Researcher: The target is Cmr5, a bacterial protein associated with type III-B CRISPR systems. Where does our minibinder sit on it?

Target sequence: MISQNQKRAAYALEKVKAYLYSLKSEKDKKEFKSFVAGLPAMILQNGFGLTMAFLLSKQKDSEKTKQKVAFDQIKEWVVECSEITKNYFKDTNARSNDKDFLLHINKLDQIQYRTIQQEALNLLEWIKRYAAAFVIDEGD

Starting binder: MDEEEEEELIEEYFEDDGLAEEVIKILLKSGRLSNLKAPEKSAEQTLKEAKEALEKDDSDEIEEIIKDGEEFLAFIRRIQKLLQ

Predicted complex (target, then binder):
Amino acid sequence: MISQNQKRAAYALEKVKAYLYSLKSEKDKKEFKSFVAGLPAMILQNGFGLTMAFLLSKQKDSEKTKQKVAFDQIKEWVVECSEITKNYFKDTNARSNDKDFLLHINKLDQIQYRTIQQEALNLLEWIKRYAAAFVIDEGD
Amino acid sequence: MDEEEEEELIEEYFEDDGLAEEVIKILLKSGRLSNLKAPEKSAEQTLKEAKEALEKDDSDEIEEIIKDGEEFLAFIRRIQKLLQ
């Protein structure tokens, strides 16, 4: 039986690798690495709901921003993948609708809200670790 | 890009700010967010510390932390203005 933490690690590996491979420049890869390294602190300081609203607000029609990528990875994990949180969304349009996702997390009770925040933080530890592993400074 | 595509892009930006305002109003009403002053002050302090660190060590990582923090602070201040 694979633990939930092993599932988070496998998900993060696949998604971080796929995204970084899609980027054309090392600068963009370094920007993602730096961004996800700070994201757990942002959630702890400002809360999950405010942080996720900020991430979605940075989406541009012309290209997917690093903020939207992180938003999508966290949302997909908590809505579709995590055995801990996915049932919070089973009767919602959250899978296909970012606005419904954001609005629904405010309908969760306080225990559920804290649980989804911790699940996002647990995933981000792996996302942060893999981004650091795949994005290597060339030295000076 | 034609005028119709440009107008859709502009409308999307305004709609994104509207969605953020709506979500933040809900967070404030539910008590999960007490106010926007605390996040603003925290972001300002983090930026101050990062800028001081950059003066001592000119690194790309610190520059990216500052850039990301400035974007978050701008977001908070935009929503504060919309809520007035």

Modeller: Mainly against helices, where target L50, A53, F54 and L102 offer a hydrophobic surface bordered by polar and charged residues. All structures and binding outcomes here are computational predictions, and none has been measured.

Researcher: What happens with V23F and F72Y in the binder?

Modeller: Computed binding falls sharply, and the variant has no reliable placement. V23 originally touches target A53 and L102, while F72 lies against target M42, N46 and F54. Larger side chains may crowd these spots, but either change could be responsible.

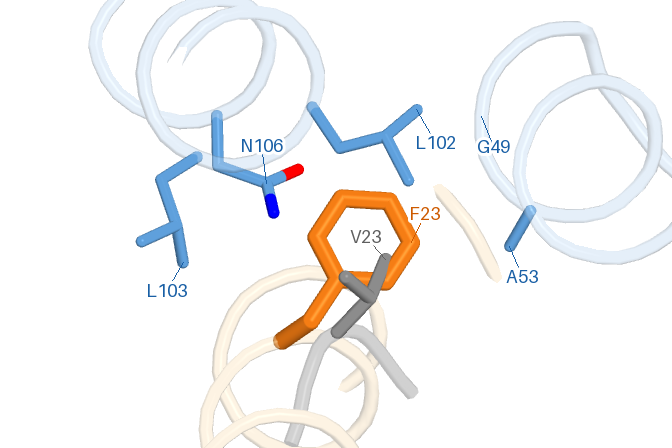
V23F near target A53, L102 and N106, with the old side chain gray, the new one orange and target residues blue. Dashes in these pictures mark polar contacts in a single prediction; only those that persist from model to model count as bonds in the text.

Researcher: And E71R with F72W?

Modeller: The modelled interface deteriorates badly, leaving the docking uncertain. E71 normally touches target K58 and hydrogen-bonds to target Q67. Arginine might repel that lysine, or tryptophan might overfill the space at 72.

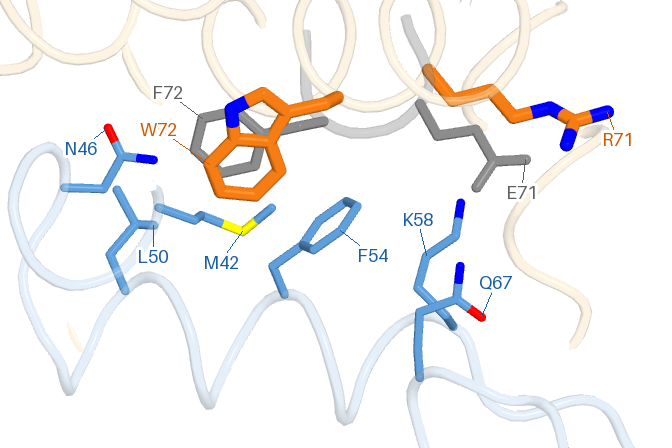
E71R and F72W with target M42, N46, F54, K58 and Q67.

Researcher: What about E12L, in the first helix?

Modeller: Computed binding is about level. Leucine rests against target D61 and removes a like-charge pairing, without evident benefit. We keep the starting design.

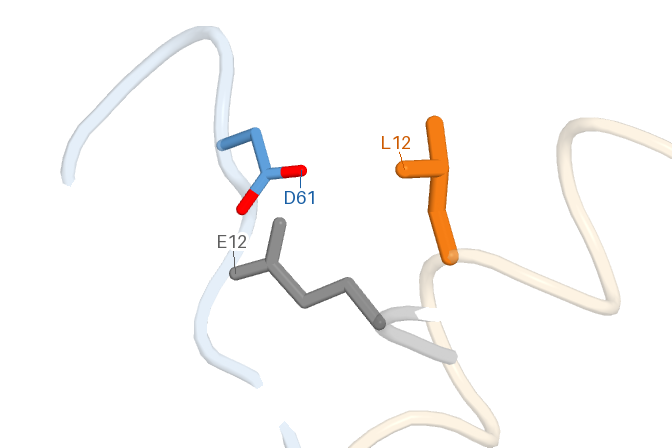
E12L beside target D61, with the old binder laid onto the new pose.

Researcher: Suppose we combine D16H, L33F, P39T and I76L.

Modeller: That variant is far inferior by the score, with no dependable binding arrangement. Binder P39 and I76 ordinarily meet target L50, L33 grazes it, and D16 skims target S57 and Q59. Disturbing the fit around L50 is one possible cause.

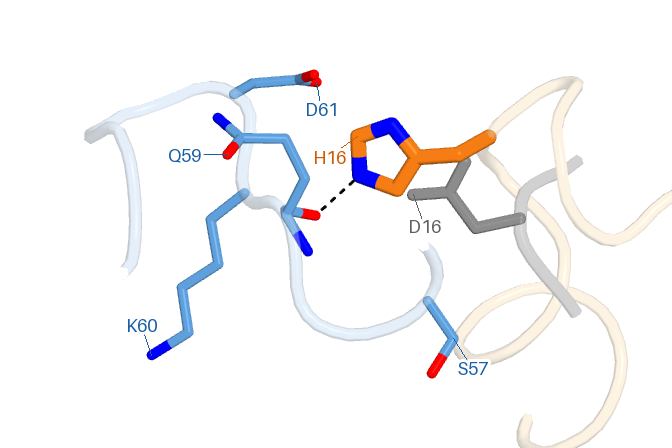
D16H near target S57, Q59, K60 and D61.

Researcher: How does E12I fare with F72Y?

Modeller: The pair is predicted to weaken binding greatly, and its position is again unresolved. Since binder position 12 tolerates leucine, I suspect the tyrosine, whose hydroxyl may sit poorly among target M42, N46 and F54. It is not tested alone, though.

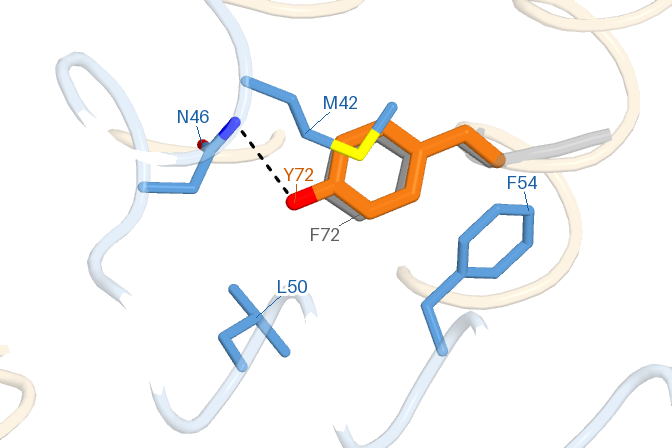
F72Y among target M42, N46, L50 and F54.

Researcher: What does L19F do in the second helix?

Modeller: The modelled interface improves. Leucine touches target K99 and L102; phenylalanine keeps those and reaches target L56 and L103, probably covering the hydrophobic patch more fully. Contacts shift elsewhere too, with binder L33 and L36 replacing L27 against target L50. This becomes the best design so far.

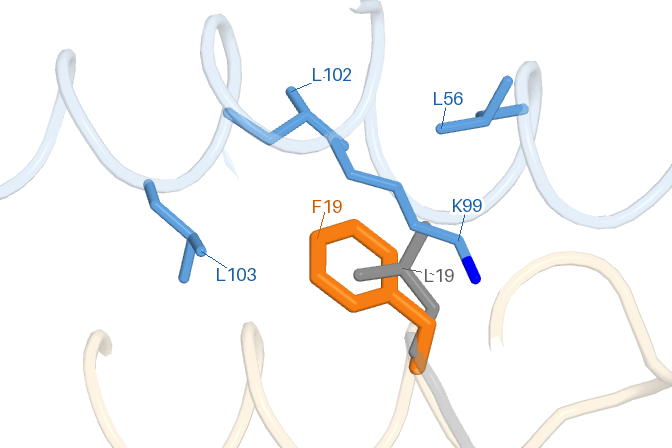
L19F with target L56, K99, L102 and L103.

Researcher: On that background, what about E71R and F75Y?

Modeller: Computed binding goes down steeply, with no trustworthy pose. Arginine cannot preserve E71's salt bridge to target K58, and tyrosine adds a hydroxyl where F75 meets target F54 and S57. Either could be costly.

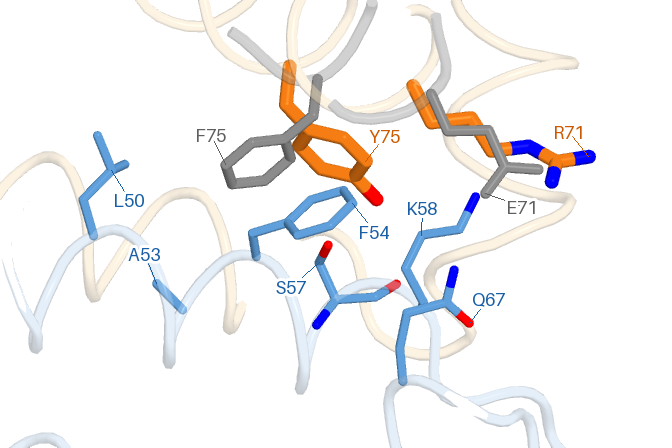
E71R and F75Y near target F54, S57, K58 and Q67, with the variant laid onto the earlier design's pose.

Researcher: And D16G together with F75H?

Modeller: These are predicted to weaken binding substantially, and the binder's placement is unclear. D16 only brushes target S57, though glycine could loosen its loop. Histidine, smaller and more polar than phenylalanine, may be a poorer partner for target F54.

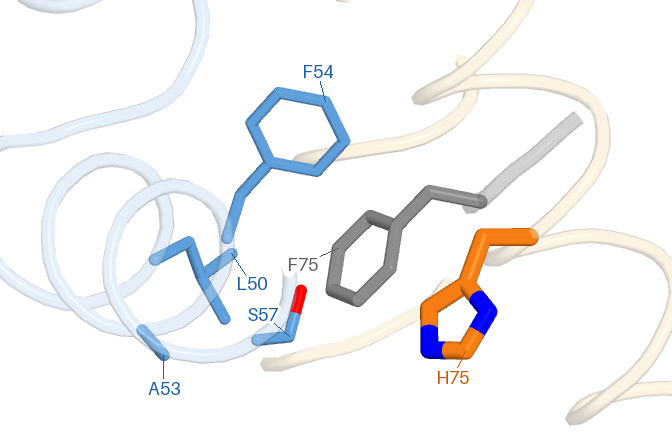
F75H near target L50, A53, F54 and S57.

Researcher: What comes of R32K plus E64S?

Modeller: Computed binding goes up. Like the arginine, K32 lies against target Y113 and hydrogen-bonds to target backbone, now at N106 and L108 instead of I105 and L108. S64 gives up a salt bridge with target K27, but removes a like charge beside target E31 and hydrogen-bonds to target K66. Relieved repulsion may help, although the changes are not separated. Both carry forward.

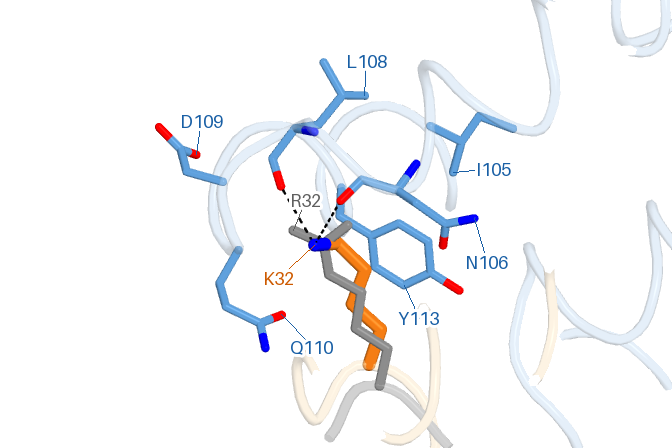
R32K with target I105, N106, L108, Q110 and Y113.

Researcher: How about E7Y, E11I, L27M and F75Y?

Modeller: The variant is much inferior by the score, even though binder Y7 and I11 newly reach target L103. M27 loses leucine's contact with target N106, and Y75 loses phenylalanine's with target A53. Those losses may outweigh the additions.

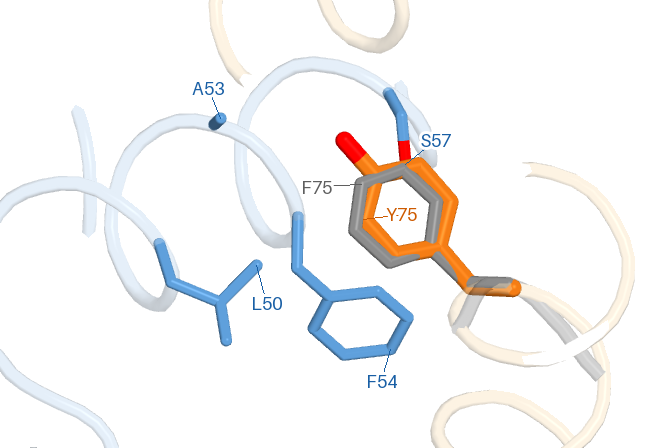
F75Y with target L50, A53, F54 and S57.

Researcher: Does I10V make a difference?

Modeller: Computed binding is essentially unchanged. Neither side chain makes lasting contact with the target, which probably explains it. I10 stays.

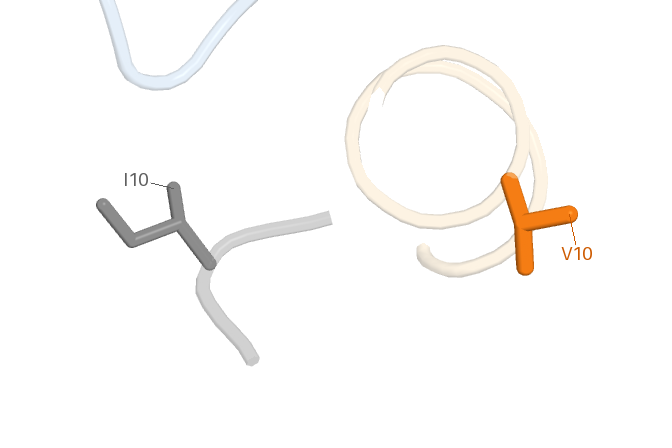
I10V, with the old binder laid onto the new pose and no target residue close enough to draw.

Researcher: What about F72M alone?

Modeller: The modelled interface deteriorates. Methionine still meets target M42, N46 and F54, and even adds L50, so lost partners at this position do not explain it. I infer that a flat, rigid ring fits better than a flexible chain. We keep F72.

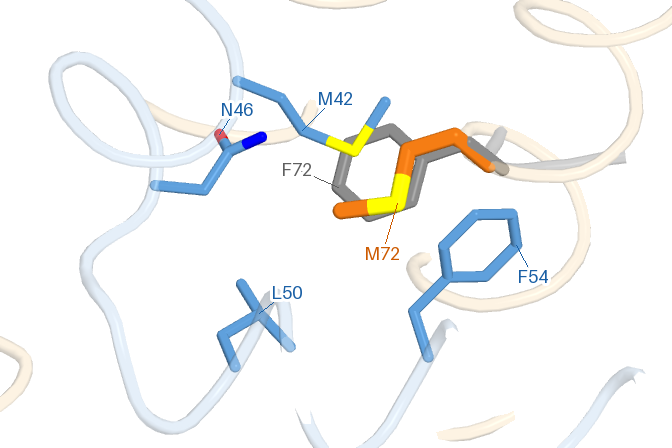
F72M among target M42, N46, L50 and F54.

Researcher: And L33M, P39H, D68N and F72T together?

Modeller: Computed binding drops a long way, and no convincing arrangement emerges. The changes alter binder residues touching target L50, neutralize D68's side of a salt bridge with target K66, and replace the ring at 72 with a small polar group. Their effects cannot be disentangled.

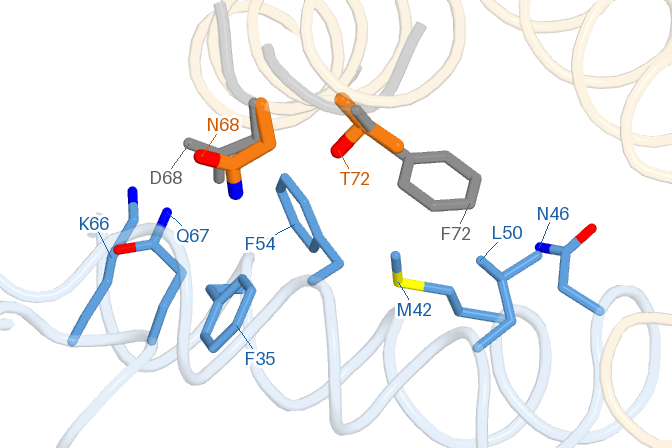
D68N and F72T near target M42, N46, F54 and K66, with the variant laid onto the earlier design's pose.

Researcher: What happens with A20W, I26G, S30N and S59T?

Modeller: This variant is superior by the score. A20 has no stable target contact, whereas W20 spreads across target A53, L56, S57 and L102, plausibly covering unused hydrophobic surface. S30 just grazes target Q110; N30 hydrogen-bonds to it through the binder backbone and also to the backbone of target N106. G26 largely gives up isoleucine's contact with N106, and position 59 stays clear of the target. Binder D16 also gains a salt bridge with target K99. No change can take sole credit, and all enter the best design so far.

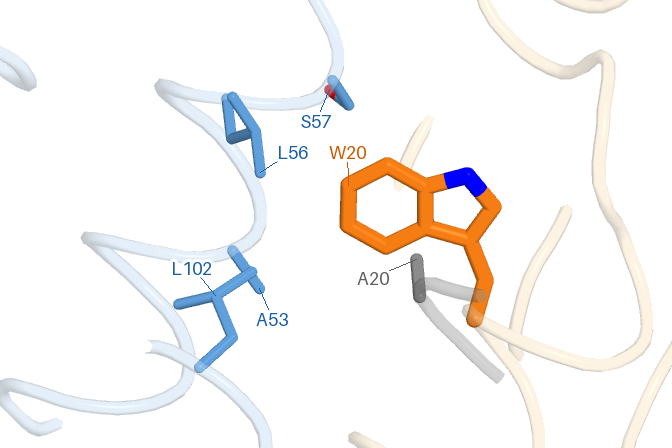
A20W with target A53, L56, S57 and L102.

Researcher: What does D60Y do at the start of the fourth helix?

Modeller: The modelled interface is about as good as before. Aspartate hardly reaches target K27, while tyrosine lies against K27 and E31 and hydrogen-bonds to the latter. These added contacts bring no clear gain, so binder D60 remains.

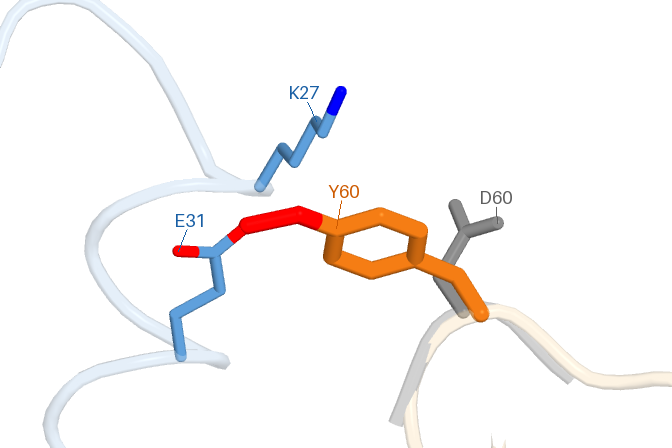
D60Y beside target K27 and E31.

Researcher: How do V23I, L27V, E61D and F72M fare?

Modeller: They are predicted to weaken binding markedly. I23 keeps valine's contacts, but V27 trades target G49 and N106 for L50, and D61 loses target S34 while staying near the like-charged target D137. Binder W20 also loses target L56 and L102. M72 again adds L50; given its showing alone, it probably contributes to the decline.

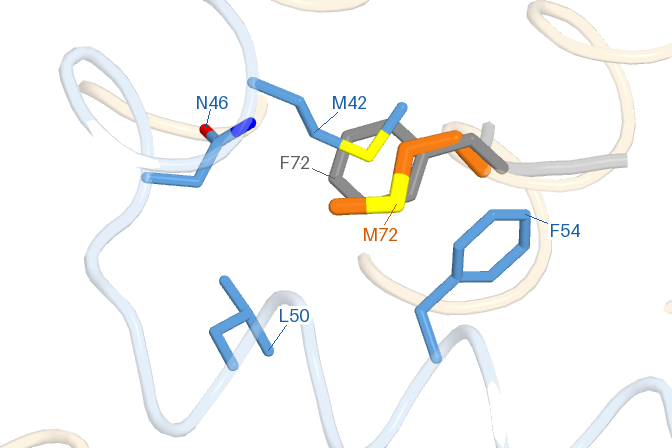
F72M with target M42, N46, L50 and F54.

Researcher: And S42N, in the third helix?

Modeller: Computed binding holds roughly steady. Serine hydrogen-bonds to target Q45 and asparagine to target N46, apparently an even exchange. We retain S42.

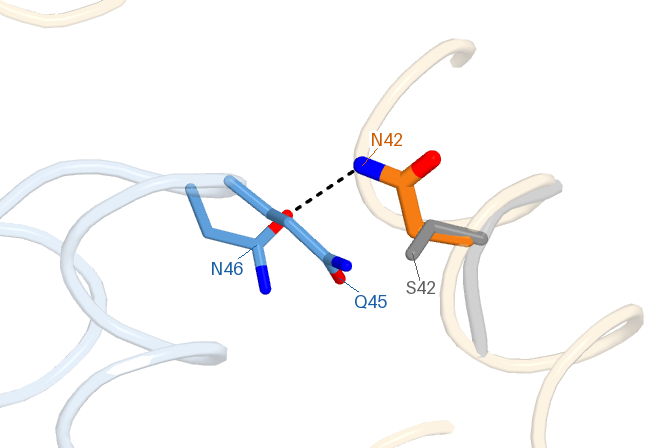
S42N near target Q45 and N46.

Researcher: What about F19Y with E71D?

Modeller: The variant is comparable by the score and is not adopted. Y19 keeps the ring against target K99, L102 and L103, adding a hydrogen bond to K99's backbone. D71 loses the hydrogen bond to target Q67 but preserves the salt bridge with target K58. Keeping both ring and charge may be what matters.

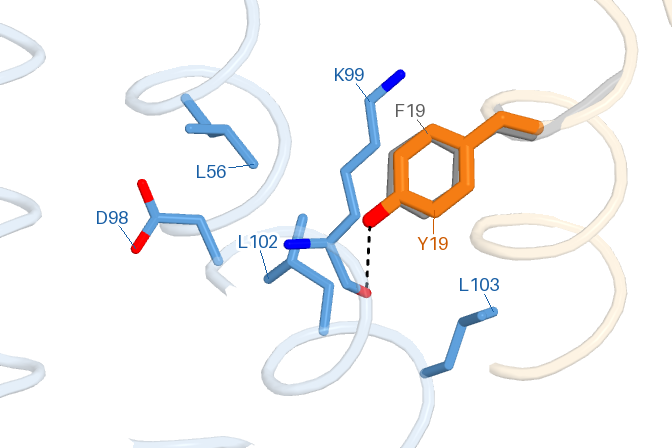
F19Y with target K99, L102 and L103.

Researcher: Which design is best overall?

Modeller: The one carrying L19F, A20W, I26G, S30N, R32K, S59T and E64S. Its computed binding is far above the start's, and its interface is confidently predicted.

Final binder: MDEEEEEELIEEYFEDDGFWEEVIKGLLKNGKLSNLKAPEKSAEQTLKEAKEALEKDDTDEIESIIKDGEEFLAFIRRIQKLLQ

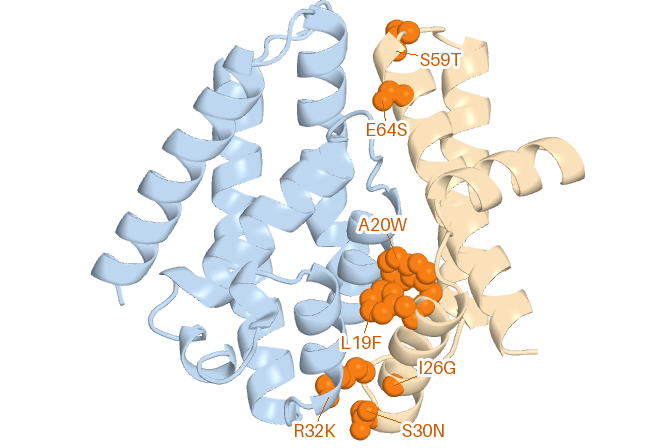
The final complex, with the target pale blue, the binder pale orange and side chains that differ from the start as orange spheres.

Researcher: So what does this target want from a binder?

Modeller: The predictions favor aromatic cover for its hydrophobic surface: binder F19 against target L102 and L103, W20 over target A53 and L56, and F72 and F75 against target F54. Binder V23 and L27 complete the fit near target L102 and G49, with L33, P39 and I76 around target L50.

Around that core, they favor hydrogen-bond donors at binder 30 and 32 for the target backbone near N106, a small neutral residue at 64 beside target E31, and acids at 16, 68 and 71 facing target K99, K66 and K58. Most of these preferences are inferred from contacts or combined changes.

Avoid replacing F72, where methionine alone lowers computed binding. Polar rings at 75 and arginine at 71 also look unfavorable, though they are only tried alongside other changes. Extra contacts at the margins, as at binder 12 and 60, offer little predicted gain.